# A nanobody against a Terasakiella response regulator

The target is a response regulator transcription factor from a Terasakiella species, possibly just one domain of it.

Target sequence: MIRPRILIVEDTQSIRMMAASIVETLGGKVVGVANDGIEAEEKFLKHKPDLTLLDIEMPNRNGIDTLSTLLNIQGDAKIVMLTAVGDISVAERCIRLGACGYLMKDFQSPEFKDGLKQLLDTA

Starting nanobody, numbered sequentially: EVQLVESGGGLVQAGGSLRLSCVASGIIKASNIMAWYRQPPGNERDWVATIMGELTVYADSVKGRFTVSRDNAKNTLYLQMNSLEPEDTATYYCWDMDRDIWGQGTLVTVSS

Structure prediction before any mutation:
């Protein structure tokens, strides 16, 4: 089975590292990381990932703007939003805008790991 | 631009140890996410370990046998490999994940 190629867009370094490590543990292949929407666009074009994990909350360019930018580059891009509890309504709006799903940023939970594994298996 | 150069590979008998080095041509901040990957002959690169600051995470296949560390004064990342097995045979690469820069690799061959 070819391992799906994953880009992670997250501004917090420790969260970015943990997400990358969990992706690798679950059988995905991390091809790049980005700390903001500008870097995300650059890495997306460079690596052409199968799946992008995109944080909704980023200080320089928010996740909704980044989602729109990546979908303008590739209309069928598979983008999954990373969200905090207070942002679920924003995550649901992202689904209407073309994101293929969302995951809560609770890396200790089995729900996060099971959800991510399912996304990796269908990427 | 930072360049990464791995060294320390070689031929070793099963059960043996090697220490790999990854030397950067520029400053690597402790906060940079650095990783070791390996590519067995005829296969894709597999993740080995990741380090950021004092945080380390290892692939299950190497946990307890491999230790990643760094020497900031020397801009060098290390991979200590103990209890080597023939399935550890691979070209080992270091990756500056944040800068998206790979080294050229160093070959480790573990004979039975």
């Amino acid at each position: 089975m070819i391992r799906p190629r994953i880009l992670i867009v997250e501004d917090t370094q420790s969260i970015r590292m943990m997400a990358a490590s969990i992706v690798e543990t679950l059988g995905g292949k991390v091809v790049g990381v980005a700390n903001d929407g500008i870097e995300a666009e650059e890495k997306f074009l460079k690596h052409k990932p199968d799946l992008t994990l995109l944080d909704i909350e980023m200080p320089n360019r928010n996740g909704i703007d980044t989602l729109s930018t990546l979908l303008n580059i590739q209309g069928d891009a598979k983008i999954v939003m990373l969200t905090a509890v207070g942002d679920i309504s924003v995550a649901e709006r992202c689904i209407r805008l073309g994101a293929c799903g969302y995951l809560m940023k609770d890396f200790q939970s089995p729900e996060f790991k099971d959800g991510l594994k399912q996304l990796l298996d269908t990427a | 631009e930072v360049q990464l150069v791995e060294s320390g590979g070689g031929l070793v008998q099963a059960g043996g140890s090697l220490r790999l080095s990854c030397v950067a041509s520029g400053i690597i901040k402790a906060s940079n996410i650095m990783a070791w990957y390996r590519q067995p002959p005829g296969n894709e690169r597999d993740w080995v370990a990741t380090i950021m600051g004092e945080l380390t995470v290892y692939a299950d296949s190497v946990k307890g046998r491999f230790t990643v560390s760094r020497d900031n004064a020397k801009n060098t990342l290390y991979l200590q490999m103990n209890s080597l097995e023939p399935e550890d045979t691979a070209t080992y690469y270091c990756w500056d994940m944040d800068r998206d820069i790979w080294g050229q690799g160093t070959l480790v061959t573990v004979s039975s």

Everything we say about structures and binding comes from computed predictions, not from measurements.

## The three CDR loops

We begin with Met97Tyr in the nanobody's CDR3, which underperforms the starting design in silico by a wide margin. The methionine lies against Val33, on a strand of the target, whereas the tyrosine variant has no reliable predicted pose. Perhaps a rigid ring cannot fit where a flexible chain does. The starting design remains our template, the best design so far.

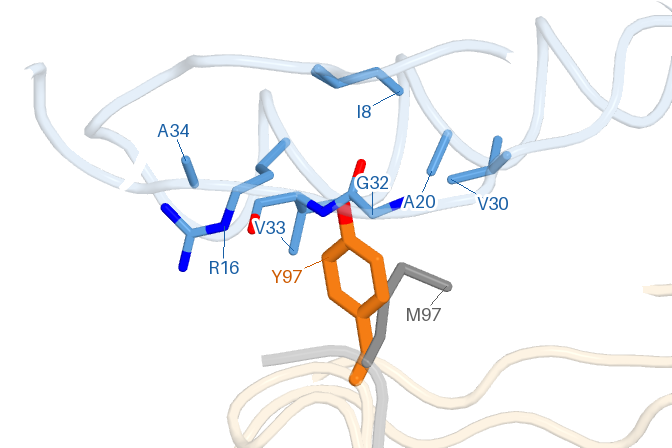
Met97Tyr laid onto the earlier pose, with the old side chain gray, the new one orange and target residues, including Ala20 and Val33, blue. Throughout, dashed lines are the polar contacts of just the one model drawn; the text counts only contacts that most of the models share.

With Gly53Asn in CDR2, predicted affinity rises, and this variant becomes the template. Neither glycine nor asparagine makes a lasting contact with the target, so the contacts offer no explanation. An effect on the loop's shape is one possibility.

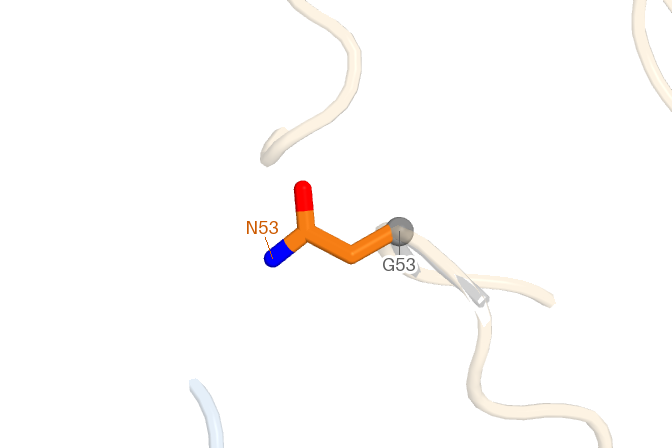
Gly53Asn, with no target residue near enough to be drawn.

Now take Ile33Ser in CDR1 with Thr56Gln in CDR2. The pair is far inferior by the score. Ile33 rests on the target's helical Arg16 and Met17, while Thr56 only grazes Met17, and the variant has no dependable pose. We might suspect the loss of isoleucine's nonpolar bulk, but we cannot separate the mutations.

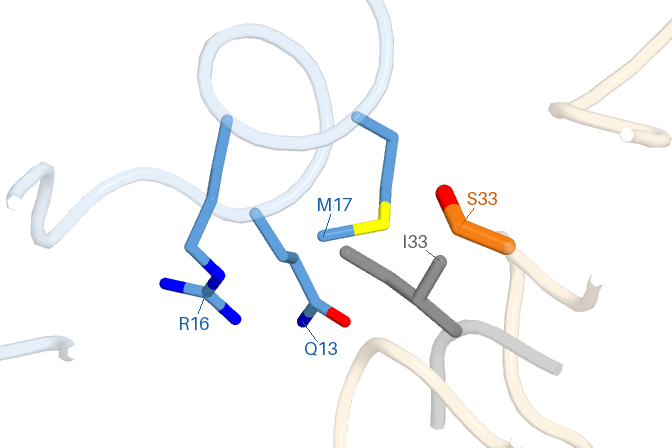
Ile33Ser, with target Gln13, Arg16 and Met17.

Asn32Met in CDR1 and Leu55Ser in CDR2 together underperform in silico. Position 32 has no stable target contact before or after. Serine at 55 still meets target Met17, though it offers less nonpolar surface than leucine, which may account for some of the loss.

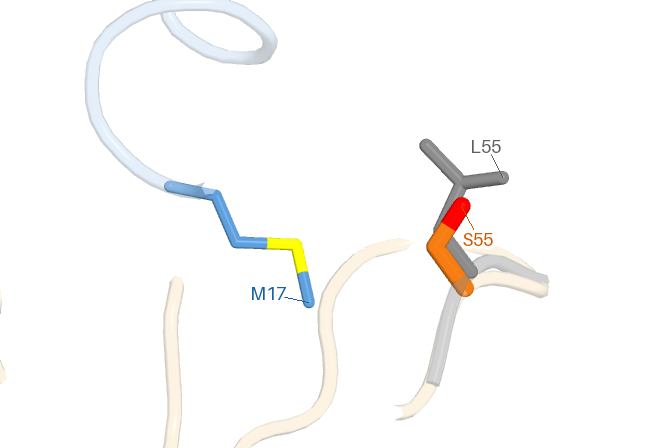
Leu55Ser, with target Met17.

When Ile33Asp is combined with Met97Leu, predicted affinity falls steeply. The template's contacts with target Arg16, Met17 and Val33 give way to an uncertain pose. Aspartate puts a charge beside the target's methionine, and leucine puts a branch where the nanobody had a straight chain. Either could be responsible.

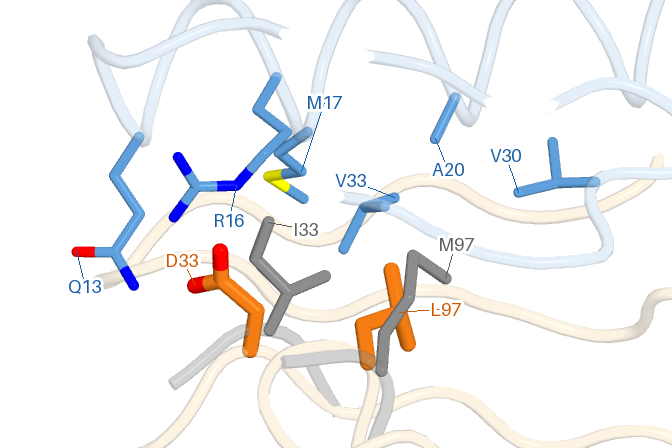
Ile33Asp and Met97Leu laid onto the earlier pose, with target Arg16, Met17 and Val33.

Two CDR1 mutations, Lys29Ile and Asn32Asp, give a variant that is superior by the score, and we carry both forward. The nanobody's position 29 has no persistent target contact with either side chain, and Asp32 merely brushes target Gln13. So light a touch explains little, and neither mutation can claim the gain alone.

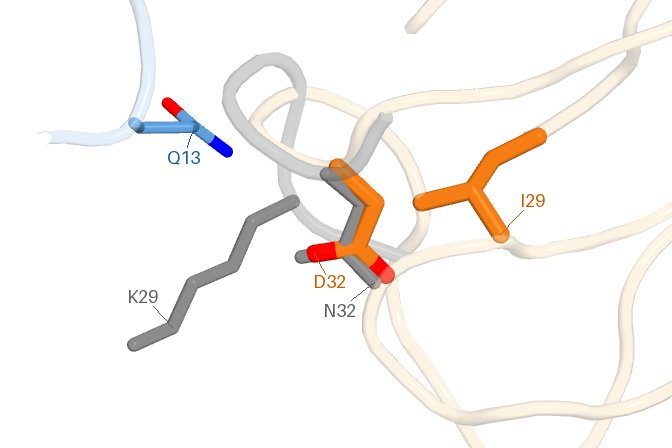
Asn32Asp and Lys29Ile, with target Gln13.

## The aspartates of CDR3 and CDR1

Predicted affinity falls with Asp98Asn in CDR3. The aspartate forms a hydrogen bond to target Gln13 and a salt bridge to target Arg16. Asparagine keeps the hydrogen bond but loses the bridge, and a new contact between framework Trp47 and target Ser21 does not make up the difference. Since the two side chains are so alike in shape, we infer that the charge matters.

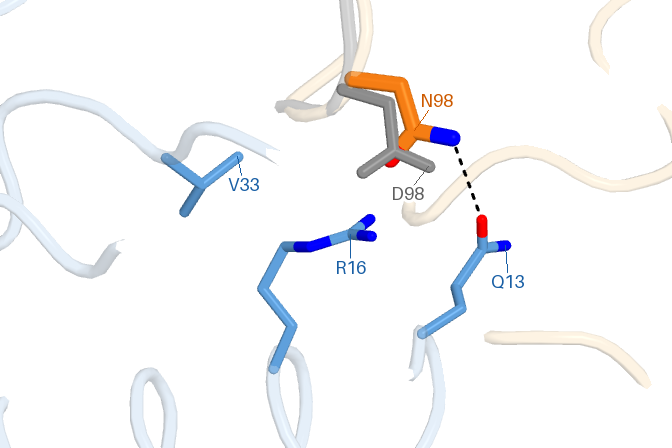
Asp98Asn, with target Gln13, Arg16 and Val33.

Asp32Ala in CDR1 is about level with the template by the score, so Asp32 stays. Both side chains just skim target Gln13. Elsewhere, the nanobody's Ile33 loses contact with target Arg16, and its Asp98 loses the hydrogen bond to Gln13, at no evident cost. The charge at position 32 appears dispensable.

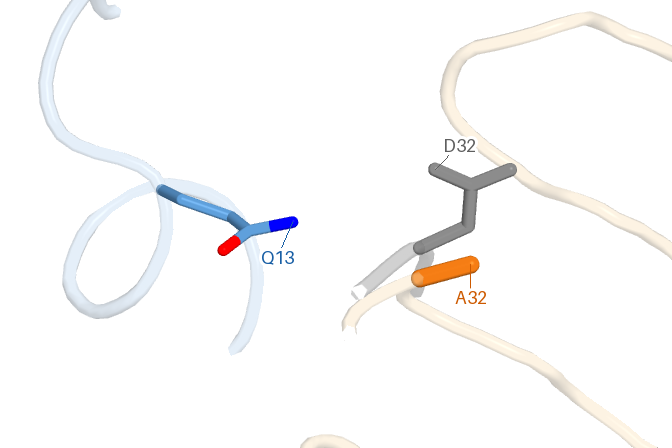
Asp32Ala, with target Gln13.

Back in CDR3, Asp100Tyr badly underperforms in silico. Asp100 reaches another target helix, making a salt bridge with Lys46 and a hydrogen bond with His47. With tyrosine, the model cannot settle on a pose. A large neutral ring is probably a poor substitute for a compact acid beside that lysine.

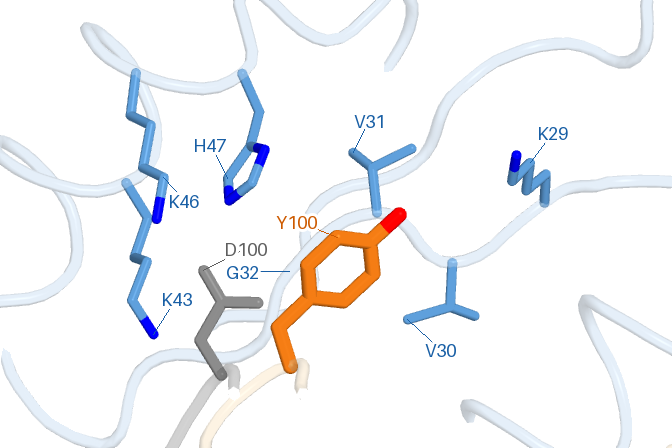
Asp100Tyr, with target residues including Lys43, Lys46 and His47.

## Around the target's Met17

Met52Leu in CDR2 outperforms the template in silico and replaces it. Leucine touches the same target residues as methionine: Gln13, Ser14 and Met17. In addition, the nanobody's Trp47 now meets target Ser21, and its Val57 reaches Met17. A more compact, less flexible hydrophobic side chain may let this face sit more snugly along the helix.

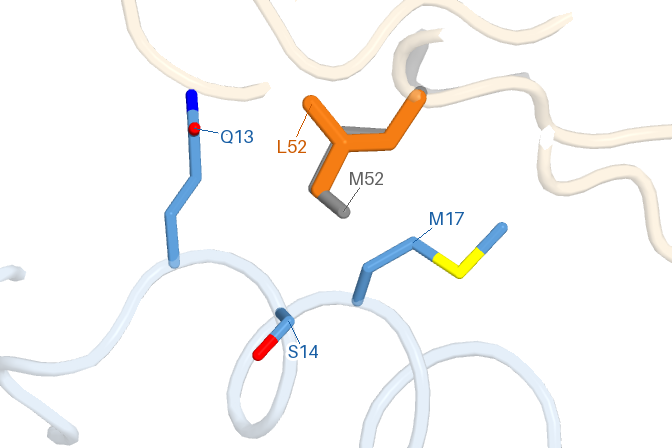
Met52Leu, with target Gln13, Ser14 and Met17.

What about Ile33Tyr in CDR1 with Ile51Leu in CDR2? Predicted affinity falls sharply. In the template, Ile33 nestles against target Gln13, Arg16 and Met17, while Ile51 hardly reaches Met17. The variant yields no trustworthy pose. Tyrosine may crowd the helix, although the mutation at 51 could also contribute.

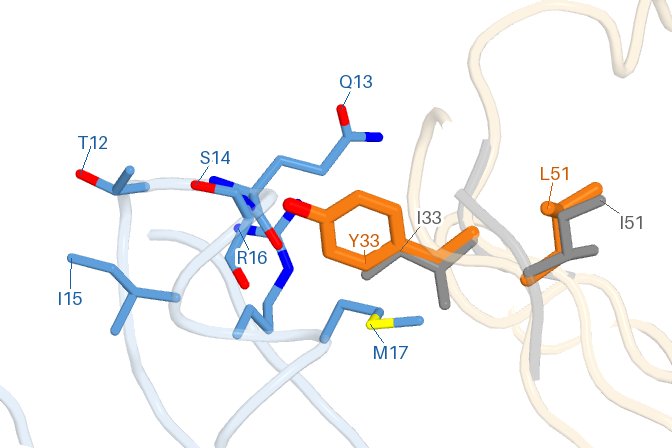
Ile33Tyr and Ile51Leu laid onto the earlier pose, with target residues Thr12 through Met17.

Ser31Gly in CDR1, paired with Val57Phe in CDR2, is much inferior by the score. Glycine preserves the backbone hydrogen bond to target Gln13. Phenylalanine keeps valine's contacts with target Met17 and Ser21 and adds Met18. The contacts, then, do not explain the loss. Glycine might loosen its loop, or the ring might fit awkwardly, but notice that touching more of the target guarantees nothing.

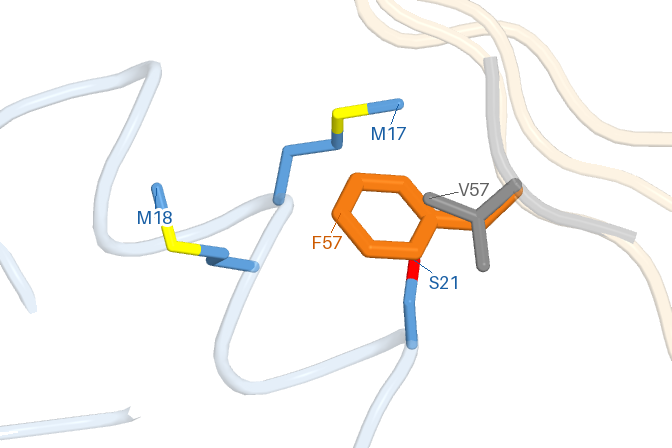
Val57Phe, with target Met17, Met18 and Ser21.

The combination of Ile33Asn and Val57Pro underperforms heavily in silico. It replaces two nonpolar side chains that both lean on target Met17, and no convincing pose emerges. Asparagine brings a polar amide to that patch, while proline constrains the backbone and removes its hydrogen-bond donor. We cannot say which matters more.

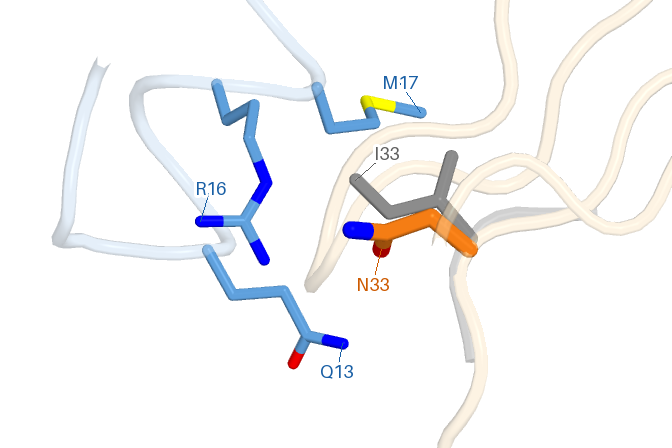
Ile33Asn laid onto the earlier pose, with target Gln13, Arg16 and Met17.

## The target's Val33 strand and Gln13 helix

With Met97Phe in CDR3, predicted affinity falls a long way. Phenylalanine contacts target Ala20 and Val33, just as methionine does in this template, but the nanobody's Trp47 loses touch with target Ser21. Recall that tyrosine also fares poorly here. Phenylalanine has no hydroxyl, so the ring itself is the likely problem in this space between helix and strand.

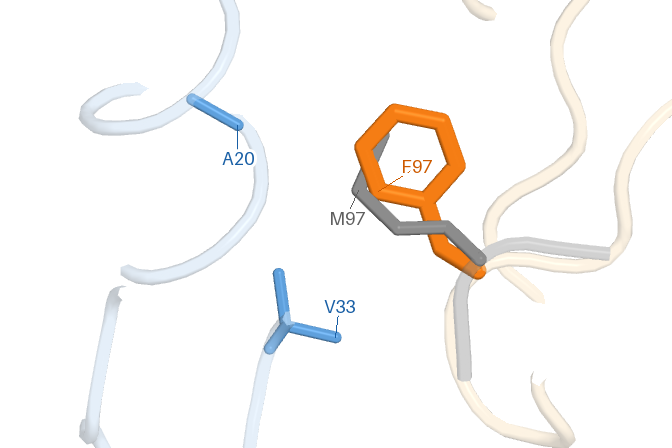
Met97Phe, with target Ala20 and Val33.

Leu52Ser in CDR2 is far inferior by the score. Leucine spans target Gln13, Ser14 and Met17, whereas serine reaches only Met17. Set beside methionine and leucine, this result suggests that the position needs enough nonpolar bulk to cover that turn of helix.

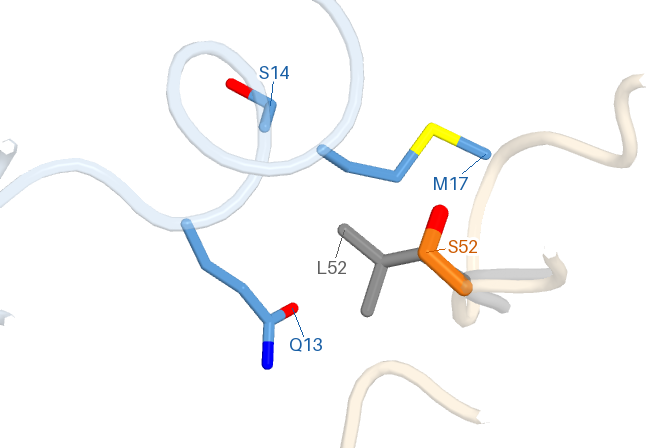
Leu52Ser, with target Gln13, Ser14 and Met17.

Combining Leu52Ser with Trp95Leu in CDR3 also greatly underperforms the template in silico. Serine again retains only target Met17. Trp95 lies across target Val30, Val31 and Gly32, where leucine finds no lasting contact, and the nanobody's Met97 loses target Ala20. Because Leu52Ser is so costly alone, we cannot tell what losing the tryptophan adds.

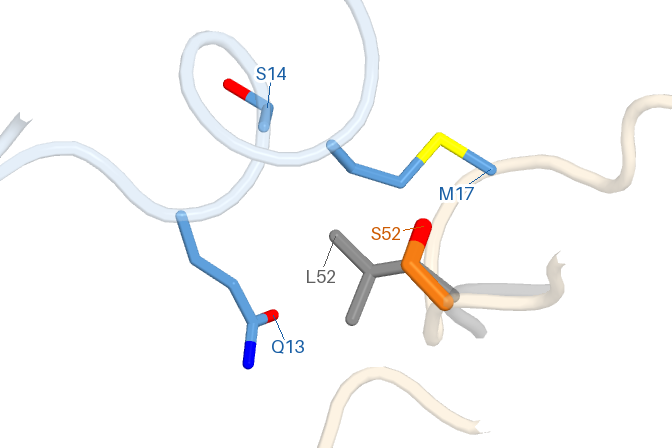
Leu52Ser in the double variant, with target Gln13, Ser14 and Met17.

## The interface as a whole

Our best design carries Lys29Ile, Asn32Asp, Met52Leu and Gly53Asn. It is far superior to the start by the score, and its interface is predicted with confidence.

Final nanobody: EVQLVESGGGLVQAGGSLRLSCVASGIIIASDIMAWYRQPPGNERDWVATILNELTVYADSVKGRFTVSRDNAKNTLYLQMNSLEPEDTATYYCWDMDRDIWGQGTLVTVSS

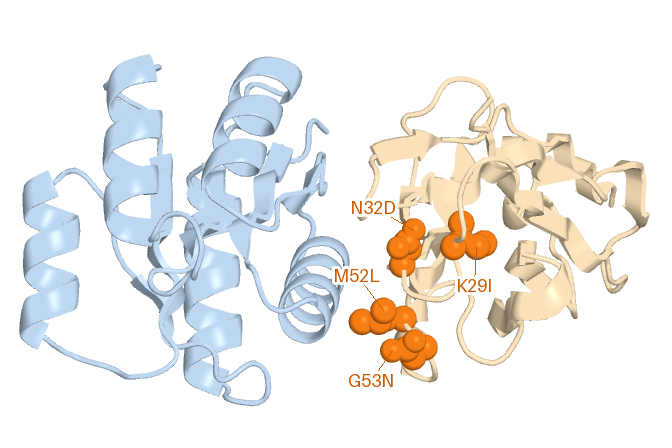
The whole final complex, with the target pale blue, the nanobody pale orange and side chains that differ from the start as orange spheres.

So what does this target want? The predictions favor medium-sized nonpolar side chains along the helix bearing its Met17. The clearest case is the nanobody's position 52, where leucine beats methionine and serine does much worse. Ile33, Leu55 and Val57 surround the same target residue and look worth keeping, though each is tested only in paired mutations. Against target Ala20 and Val33, the predictions favor flexible Met97, with Trp95 covering the neighboring stretch.

They also favor acids at nanobody positions 98 and 100, facing target Arg16 and Lys46. The modelled framework adds contacts that no mutation tests: Tyr37 and Trp47 meet target Glu24, while Glu44 and Asp46 form salt bridges with target Lys29 and Arg3, respectively.

To preserve predicted affinity, avoid aromatic rings at nanobody position 97, a small polar side chain at 52, and the loss of either acid at 98 or 100.